# Side-chain edits in a minibinder against a bacterial Lipo-like protein

Target, a bacterial Lipo-like protein or one domain of it: MRGLDWLGTRLARHLTAPGKLPAHRSTSSPEKLAATLRRGDVLLVEGSSRISTAIRYLTQSTWSHAALCVRTPLDSRGHPVRGDCLLEADVTAGVRRVPLNHYWHQHTRICRPVGLTEEEISALIAHAEARLGHQYDLRNIVDLARYLIRTPPVPSRYRRRMLALGSGDPTRAICSSLIAEAFQAVRYPILPDSDVLPSSDPACLHCYEELLHIRHHSLFAPCDFDISPYFDIIKPTLCAGFDPHRLQWSEPPA

Starting minibinder: QEIRVRYEEDEDGKAYVSIFRDDDDGESELQVRQEVENIDFDNIHPGTLAKYVKKYPELARKARF

The predicted pose of the binder on its target:
Amino acid sequence: MRGLDWLGTRLARHLTAPGKLPAHRSTSSPEKLAATLRRGDVLLVEGSSRISTAIRYLTQSTWSHAALCVRTPLDSRGHPVRGDCLLEADVTAGVRRVPLNHYWHQHTRICRPVGLTEEEISALIAHAEARLGHQYDLRNIVDLARYLIRTPPVPSRYRRRMLALGSGDPTRAICSSLIAEAFQAVRYPILPDSDVLPSSDPACLHCYEELLHIRHHSLFAPCDFDISPYFDIIKPTLCAGFDPHRLQWSEPPA
Amino acid sequence: QEIRVRYEEDEDGKAYVSIFRDDDDGESELQVRQEVENIDFDNIHPGTLAKYVKKYPELARKARF
Repeated sequence: MRGLDWLGTRLARHLTAPGKLPAHRSTSSPEKLAATLRRGDVLLVEGSSRISTAIRYLTQSTWSHAALCVRTPLDSRGHPVRGDCLLEADVTAGVRRVPLNHYWHQHTRICRPVGLTEEEISALIAHAEARLGHQYDLRNIVDLARYLIRTPPVPSRYRRRMLALGSGDPTRAICSSLIAEAFQAVRYPILPDSDVLPSSDPACLHCYEELLHIRHHSLFAPCDFDISPYFDIIKPTLCAGFDPHRLQWSEPPA
Repeated sequence: QEIRVRYEEDEDGKAYVSIFRDDDDGESELQVRQEVENIDFDNIHPGTLAKYVKKYPELARKARF
């Protein structure tokens, strides 16, 4: 197994290396990003690595990476808080914290969960942070490389299954799986599978039911946070001023 | 684990969105029955709950597996 682990590590380094294309440009200033981001937000990133290209190809999406904001970057006075504010699953390094400036020069998007209490946000963050230091199954990375190099284009409905087709061990803890698992620890729907049926209750003549089914966390991709109706998209360039307290003041708690 | 959402209209024409949660024994437990402004019964499709979650805070709080 050590030879296979070595090969998987080499392949992971190859796939996480920067691609030949220029780095993507950021869509907002670092100052506005830092002022807007809050605990519990999911930061989507358009990466430039070879594995980022595979994720974009297989999901037909701009987003190749996701990180969870575990600490608001600025304090109430607008000063930087010490410590790394993002938690992410890195294919090579495992689950780690990184500073916001790690993604300063990349295209990003803020996805904010709707209807979570501060207690629920703390709980999901605690769940994710309990995984700090976790290492990922390199066999899943090899399977991804195989699909990148040899697989013809496939319909979007099958691409998620291809990401889940590892060694039979559902690992992987691609960046979005870590985050999805954390939200599911507080039973948050994210982007459930759902069906609609007429109600079986004979007492209700005009009743319809929607059944939402939990989706396994390994089936999520970064784009799912962008398209999920349970997340608001926060646009820093459209925010009025730099006073986070004013923004918070205008919304009642749930 | 499932969330069950019921879209219904009563005798007075009032519209409701109710959230039930199934437990491990298959019993459905009502979490909230929220009166809403209206329901387009001709246009109920997968993902309809999300329209109401953003407008009604109790639905947002109770939309949990």

The binder's first strand pairs with target residues Y208 to L212. Its first helix begins at target E210 and passes P229 and Y230, while its C-terminus lies against R187 to P189. Residues numbered up to 65 below are the binder's, and higher numbers are the target's.

All structures and binding effects are predictions, not measurements, and may be mistaken. Each step is compared with the incumbent, the best design so far.

## Step 1: H45K/V53M

Loop residue H45 grazes V196 and E210, and V53, in the first helix, contacts Y230. Predicted binding is improved, and both edits are kept. K45 remains peripheral, whereas M53 reaches P229 as well as Y230, and A63 also engages Y230. The longer nonpolar side chain may cover this patch better, though neither edit is tested alone.

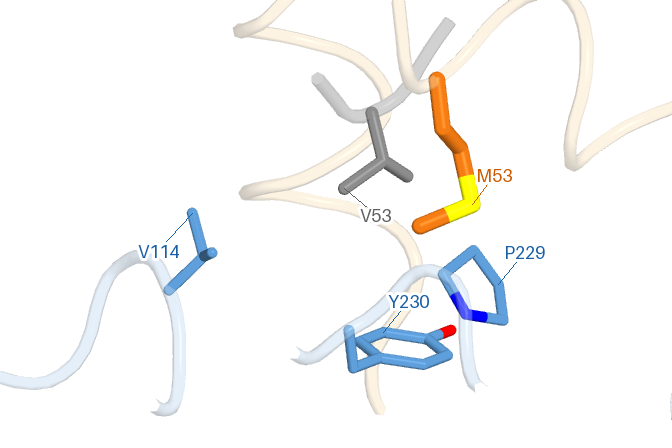
V53M near V114, P229 and Y230, with the old side chain gray, the new one orange and target residues blue. Each close-up shows one of several predicted models, with close polar atoms joined by dashes; the discussion ignores those that don't recur across predictions.

## Step 2: E8Q/R64F

On the first strand, E8 brushes C204, H206 and C207. Near the C-terminus, R64 forms a salt bridge with E120 and hydrogen bonds to the V186 and R187 backbone. The pair is predicted to be deleterious and is dropped. Q8 meets both cysteines, and F64 rests against R187, P189 and L212, which probably cannot compensate for arginine's lost polar bonds.

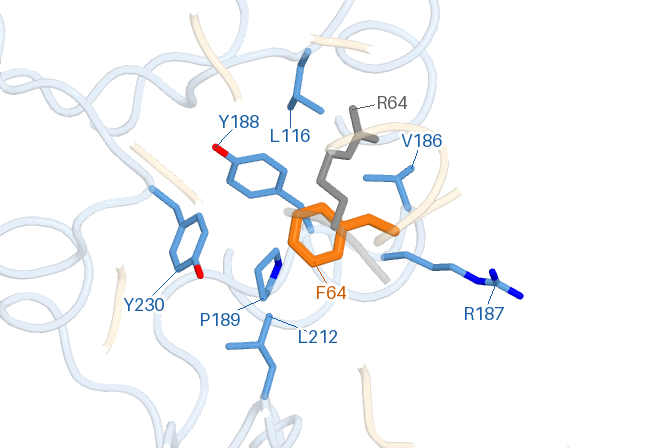
R64F with target V186 to P189 and L212.

## Step 3: P46Q/M53Y

P46, in the loop before the first helix, sits against S194 and V196, while M53 contacts P229 and Y230. Predicted binding is reduced, so the incumbent stays. Q46 bonds to the P192 backbone, and Y53 touches V114 and Y230. G47 and T48 lose backbone hydrogen bonds to the target, suggesting that proline's rigidity may help shape this turn.

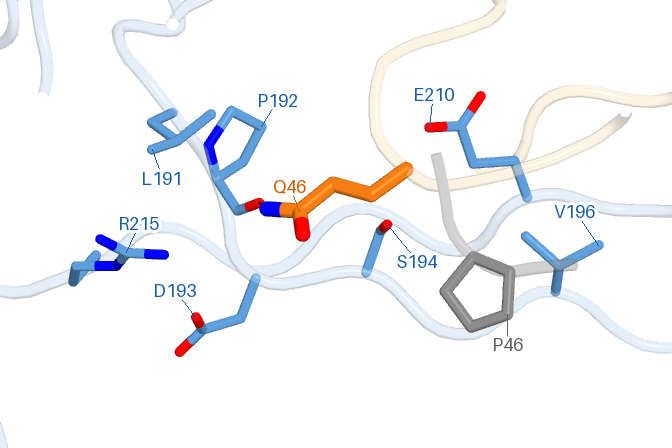
P46Q with target P192, S194 and V196.

## Step 4: E9Q

E9, on the first strand, hydrogen-bonds to H206. Predicted binding is essentially unchanged, and the edit is not kept. Q9 only skims H206, so that bond and the negative charge seem to contribute little.

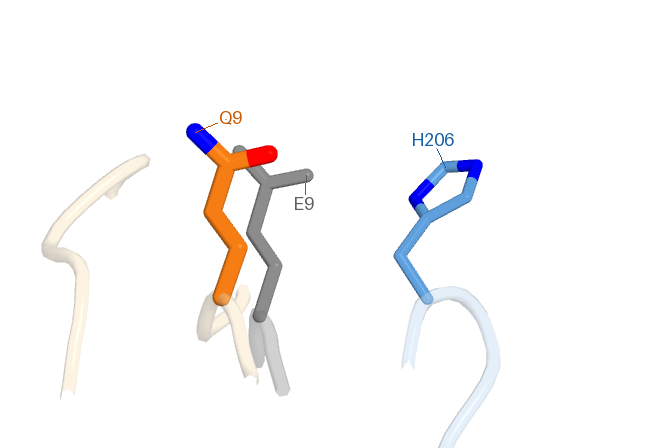
E9Q beside target H206.

## Step 5: Y7W

Y7 pairs with the Y208 backbone and hydrogen-bonds to E210. The edit is predicted to be strongly deleterious and is discarded. W7 keeps both interactions and leans on Y208, but the R4–E209 salt bridge and P46–V196 contact disappear. The bulkier indole may disturb the surrounding fit.

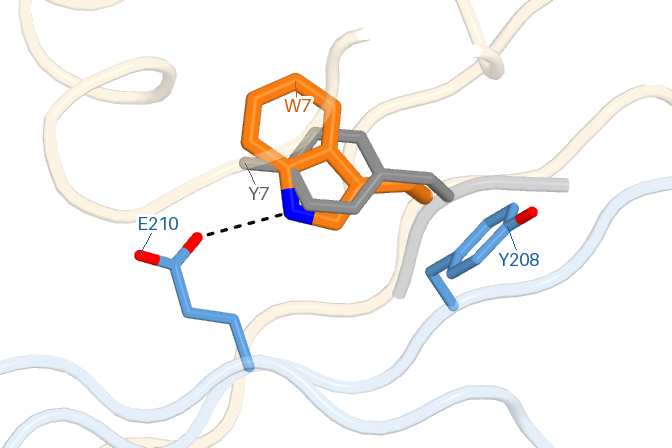
Y7W with target Y208 and E210.

## Step 6: R4Q/R64E

R4, on the first strand, touches L211 and forms a salt bridge with E209, as R64 does with E120. Predicted binding is greatly reduced, and the incumbent stands. The variant cannot be placed reliably on the target. Removing both positive charges and putting a carboxylate near E120 is a plausible cause.

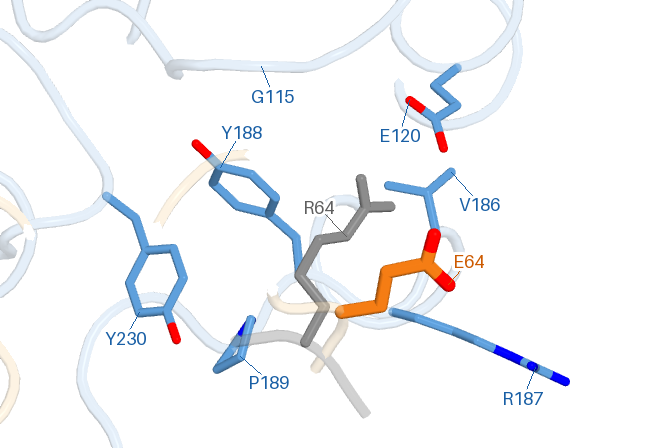
R64E near target E120 and R187, with the variant superimposed on the earlier design's pose.

## Step 7: E8Y/F65R

E8 lightly contacts C204, H206 and C207, while the terminal F65 nestles among Q184, R187, Y188, P189 and I214. The combination reduces predicted binding and is dropped. Y8 lies against the cysteines, but R65 makes only a backbone hydrogen bond to R187. Losing the ring's packing probably outweighs any gain on the strand.

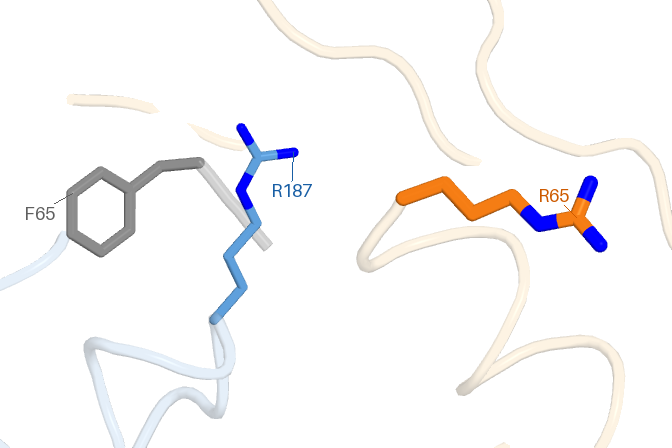
F65R beside target R187, with the old binder superimposed on the new pose.

## Step 8: V5N

V5 pairs with the E210 backbone and fits against E210 and L212. Predicted binding is sharply reduced, so valine stays. N5 adds a hydrogen bond to E210 but loses L212, the binder shifts, and G47 no longer bonds to S194 or E210. A polar amide appears ill suited here, perhaps competing with the binder's backbone for E210.

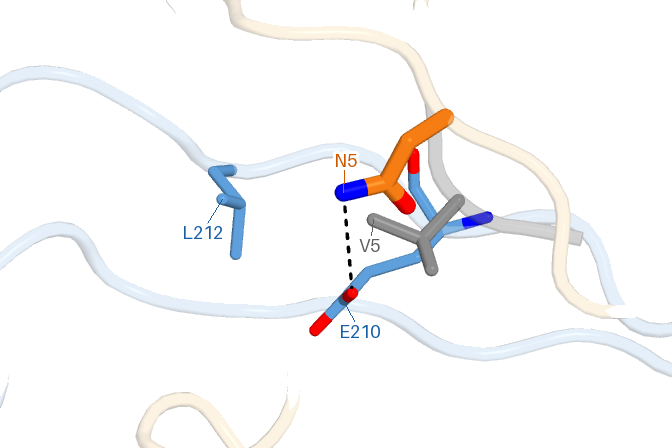
V5N with target E210 and L212.

## Step 9: E2N/G47R

Strand residue E2 hydrogen-bonds to H213, and the backbone of G47, just before the first helix, bonds to S194 and E210. These edits are predicted to be deleterious, and neither is kept. N2 loses the H213 bond. R47 retains the backbone bonds and reaches L191, but sits near the similarly charged R215. The lost bond, repulsion or both could be responsible.

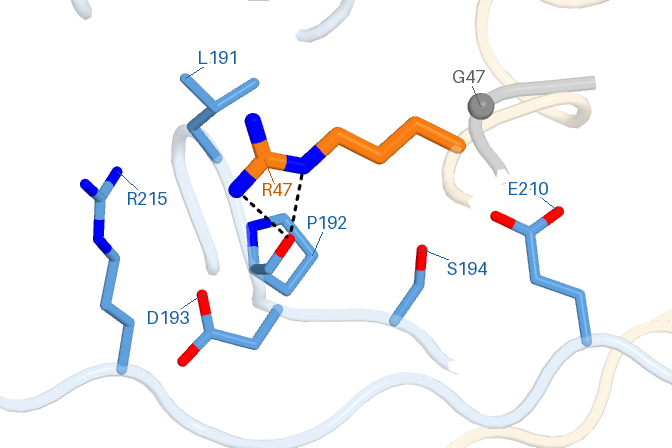
G47R with target L191, S194, E210 and R215.

## Step 10: F65E

The F65 ring occupies the patch formed by Q184, R187 to P189, and I214. Glutamate is predicted to be strongly deleterious and is rejected. E65 makes just a backbone hydrogen bond to R187, and I3 and V5 also lose packing. This single edit suggests that a carboxylate cannot replace the ring's broad nonpolar surface.

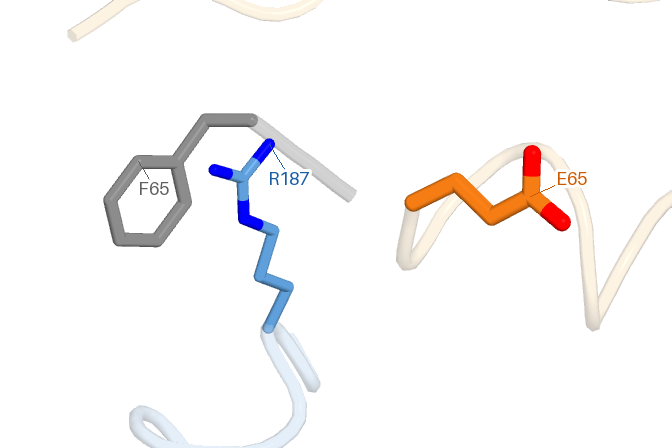
F65E beside target R187, with the old binder overlaid on the new pose.

## Step 11: P46T/A50L

P46 contacts S194 and V196, and helix residue A50 touches P229. Predicted binding is reduced, leaving the incumbent in place. T46 bonds to the S194 backbone and L50 adds L191, but the I44–V196 contact and T48–E210 bond are lost. A looser loop or bulkier helix face may unsettle the start of the helix.

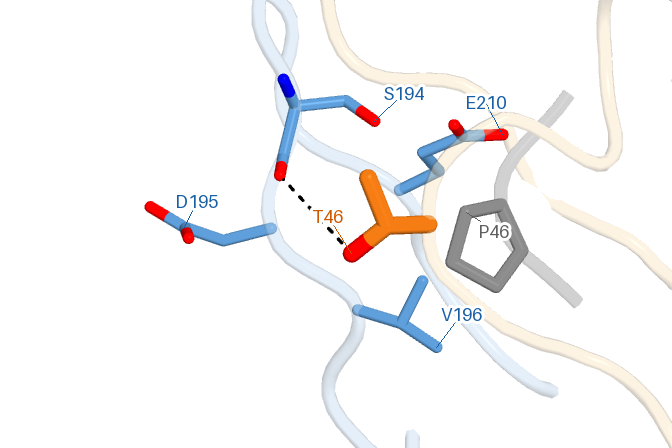
P46T with target S194, V196 and E210.

## Step 12: G47R/F65Q

G47 bonds through its backbone to S194 and E210, while F65 covers the patch around P189. Together the edits greatly reduce predicted binding, and both are dropped. No dependable binding geometry emerges. Earlier steps suggest that lost aromatic packing may combine with repulsion from R215.

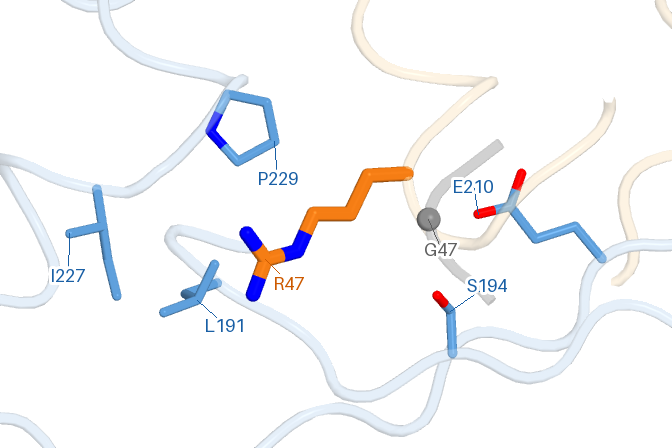
G47R with target L191, S194 and E210.

## Step 13: F65Y

F65 again starts against Q184, R187 to P189, and I214. The edit is predicted to be about neutral, and the incumbent keeps phenylalanine. Y65 preserves packing with R187, P189 and I214 and hydrogen-bonds to the Q184 backbone. The aromatic ring seems to be what matters, with no evident gain from the hydroxyl.

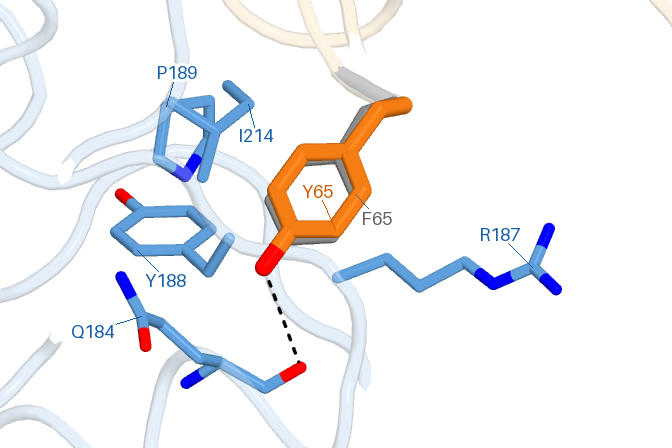
F65Y with target Q184, R187, P189 and I214.

## Step 14: R61E

R61, in the second helix, has no persistent contact with the target. Predicted binding is improved, and this variant becomes the incumbent. E61 has none either. Elsewhere, Q1 meets I214, and L49 and A50 meet Y230, while V5, G47 and T48 lose interactions. The effect may be indirect, as the contacts do not explain it.

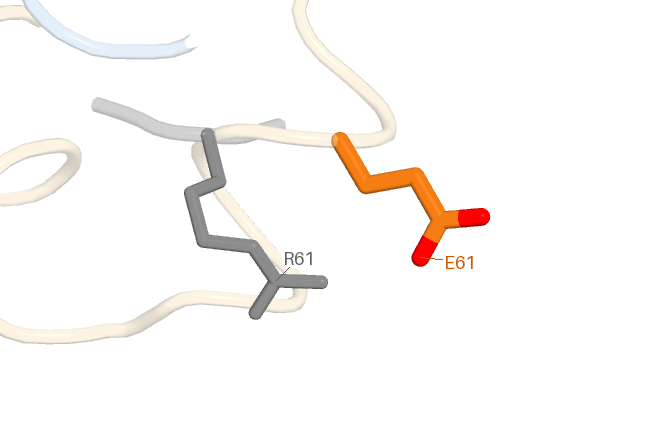
R61E, with no target residue near enough to show.

## Step 15: L49M/M53Q

In the first helix, L49 touches Y230 and bonds through its backbone to E210, while M53 now spans V114, Y188 and Y230. The pair is predicted to be strongly deleterious and is discarded. M49 keeps only the backbone bond, and Q53 only the Y230 contact. Poorer coverage of this hydrophobic patch is the likely reason, though the edits' shares are unknown.

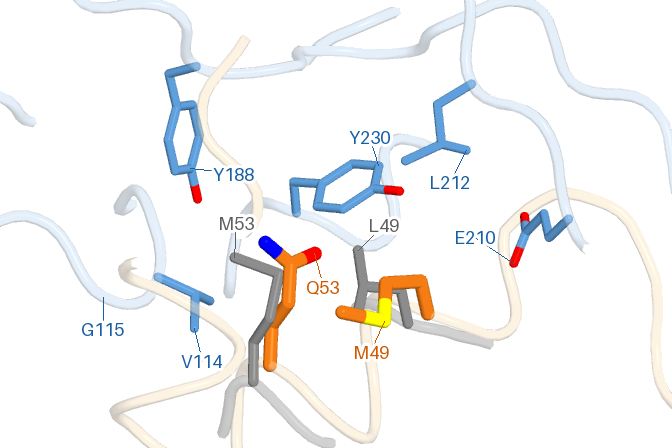
L49M/M53Q with target V114, Y188, E210 and Y230.

## Step 16: E9K/K54R

E9 now just grazes H206, while helix residue K54 contacts V114 and forms a salt bridge with D232. The edits are predicted to be beneficial, and both are kept. K9 remains marginal. R54 retains lysine's contacts and adds a hydrogen bond to the P229 backbone, and T48 regains its bond to E210. Arginine's ability to bond to several partners may explain the gain, although the charge reversal at position 9 could contribute.

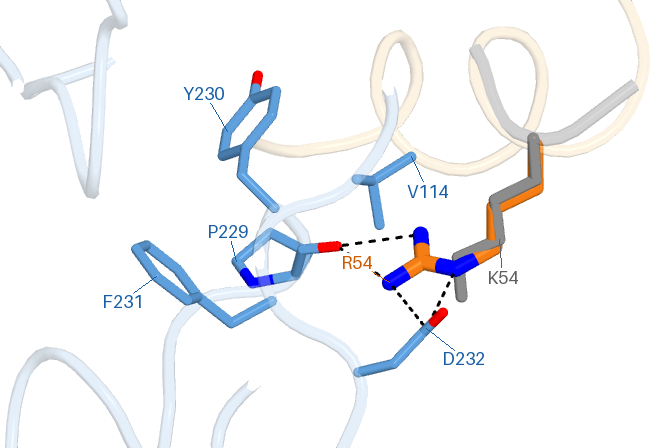
K54R with target V114, P229 and D232.

## Final design: E9K/H45K/V53M/K54R/R61E

The best design overall: QEIRVRYEKDEDGKAYVSIFRDDDDGESELQVRQEVENIDFDNIKPGTLAKYMRKYPELAEKARF

Predicted binding is greatly improved over the start, and the interface is modelled with confidence.

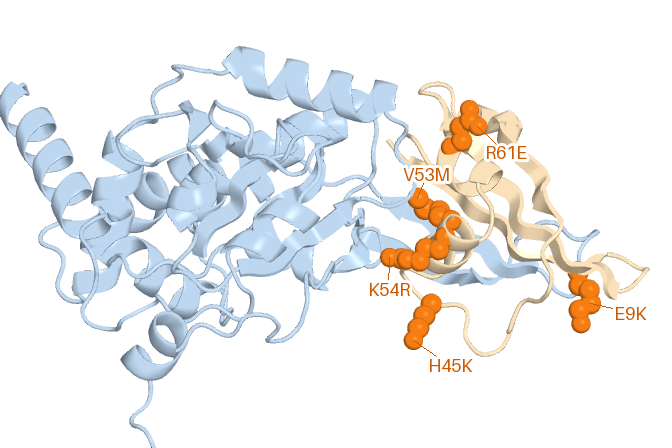
The final complex, with the target pale blue, the binder pale orange and side chains changed from the start as orange spheres.

The predictions favor a binder that pairs with the target strand through positions 3, 5 and 7, with R4 and R6 meeting acidic E209, and R6 also D201. They prefer compact, nonpolar valine to asparagine at 5, and tyrosine to tryptophan at 7. P46 and G47 lead into a helix whose first backbone groups bond to E210. Every variant replacing either has reduced predicted binding, though each carries a second edit.

Around Y230, the favored helix face is nonpolar, with L49, a small A50 and M53. Positive side chains at 54 and 64 complement D232 and E120, and position 65 calls for an aromatic ring, either phenylalanine or tyrosine. The predictions argue against charged residues at 65, removing the arginine salt bridges, making the helix face polar and, more tentatively, placing positive charge near target R215.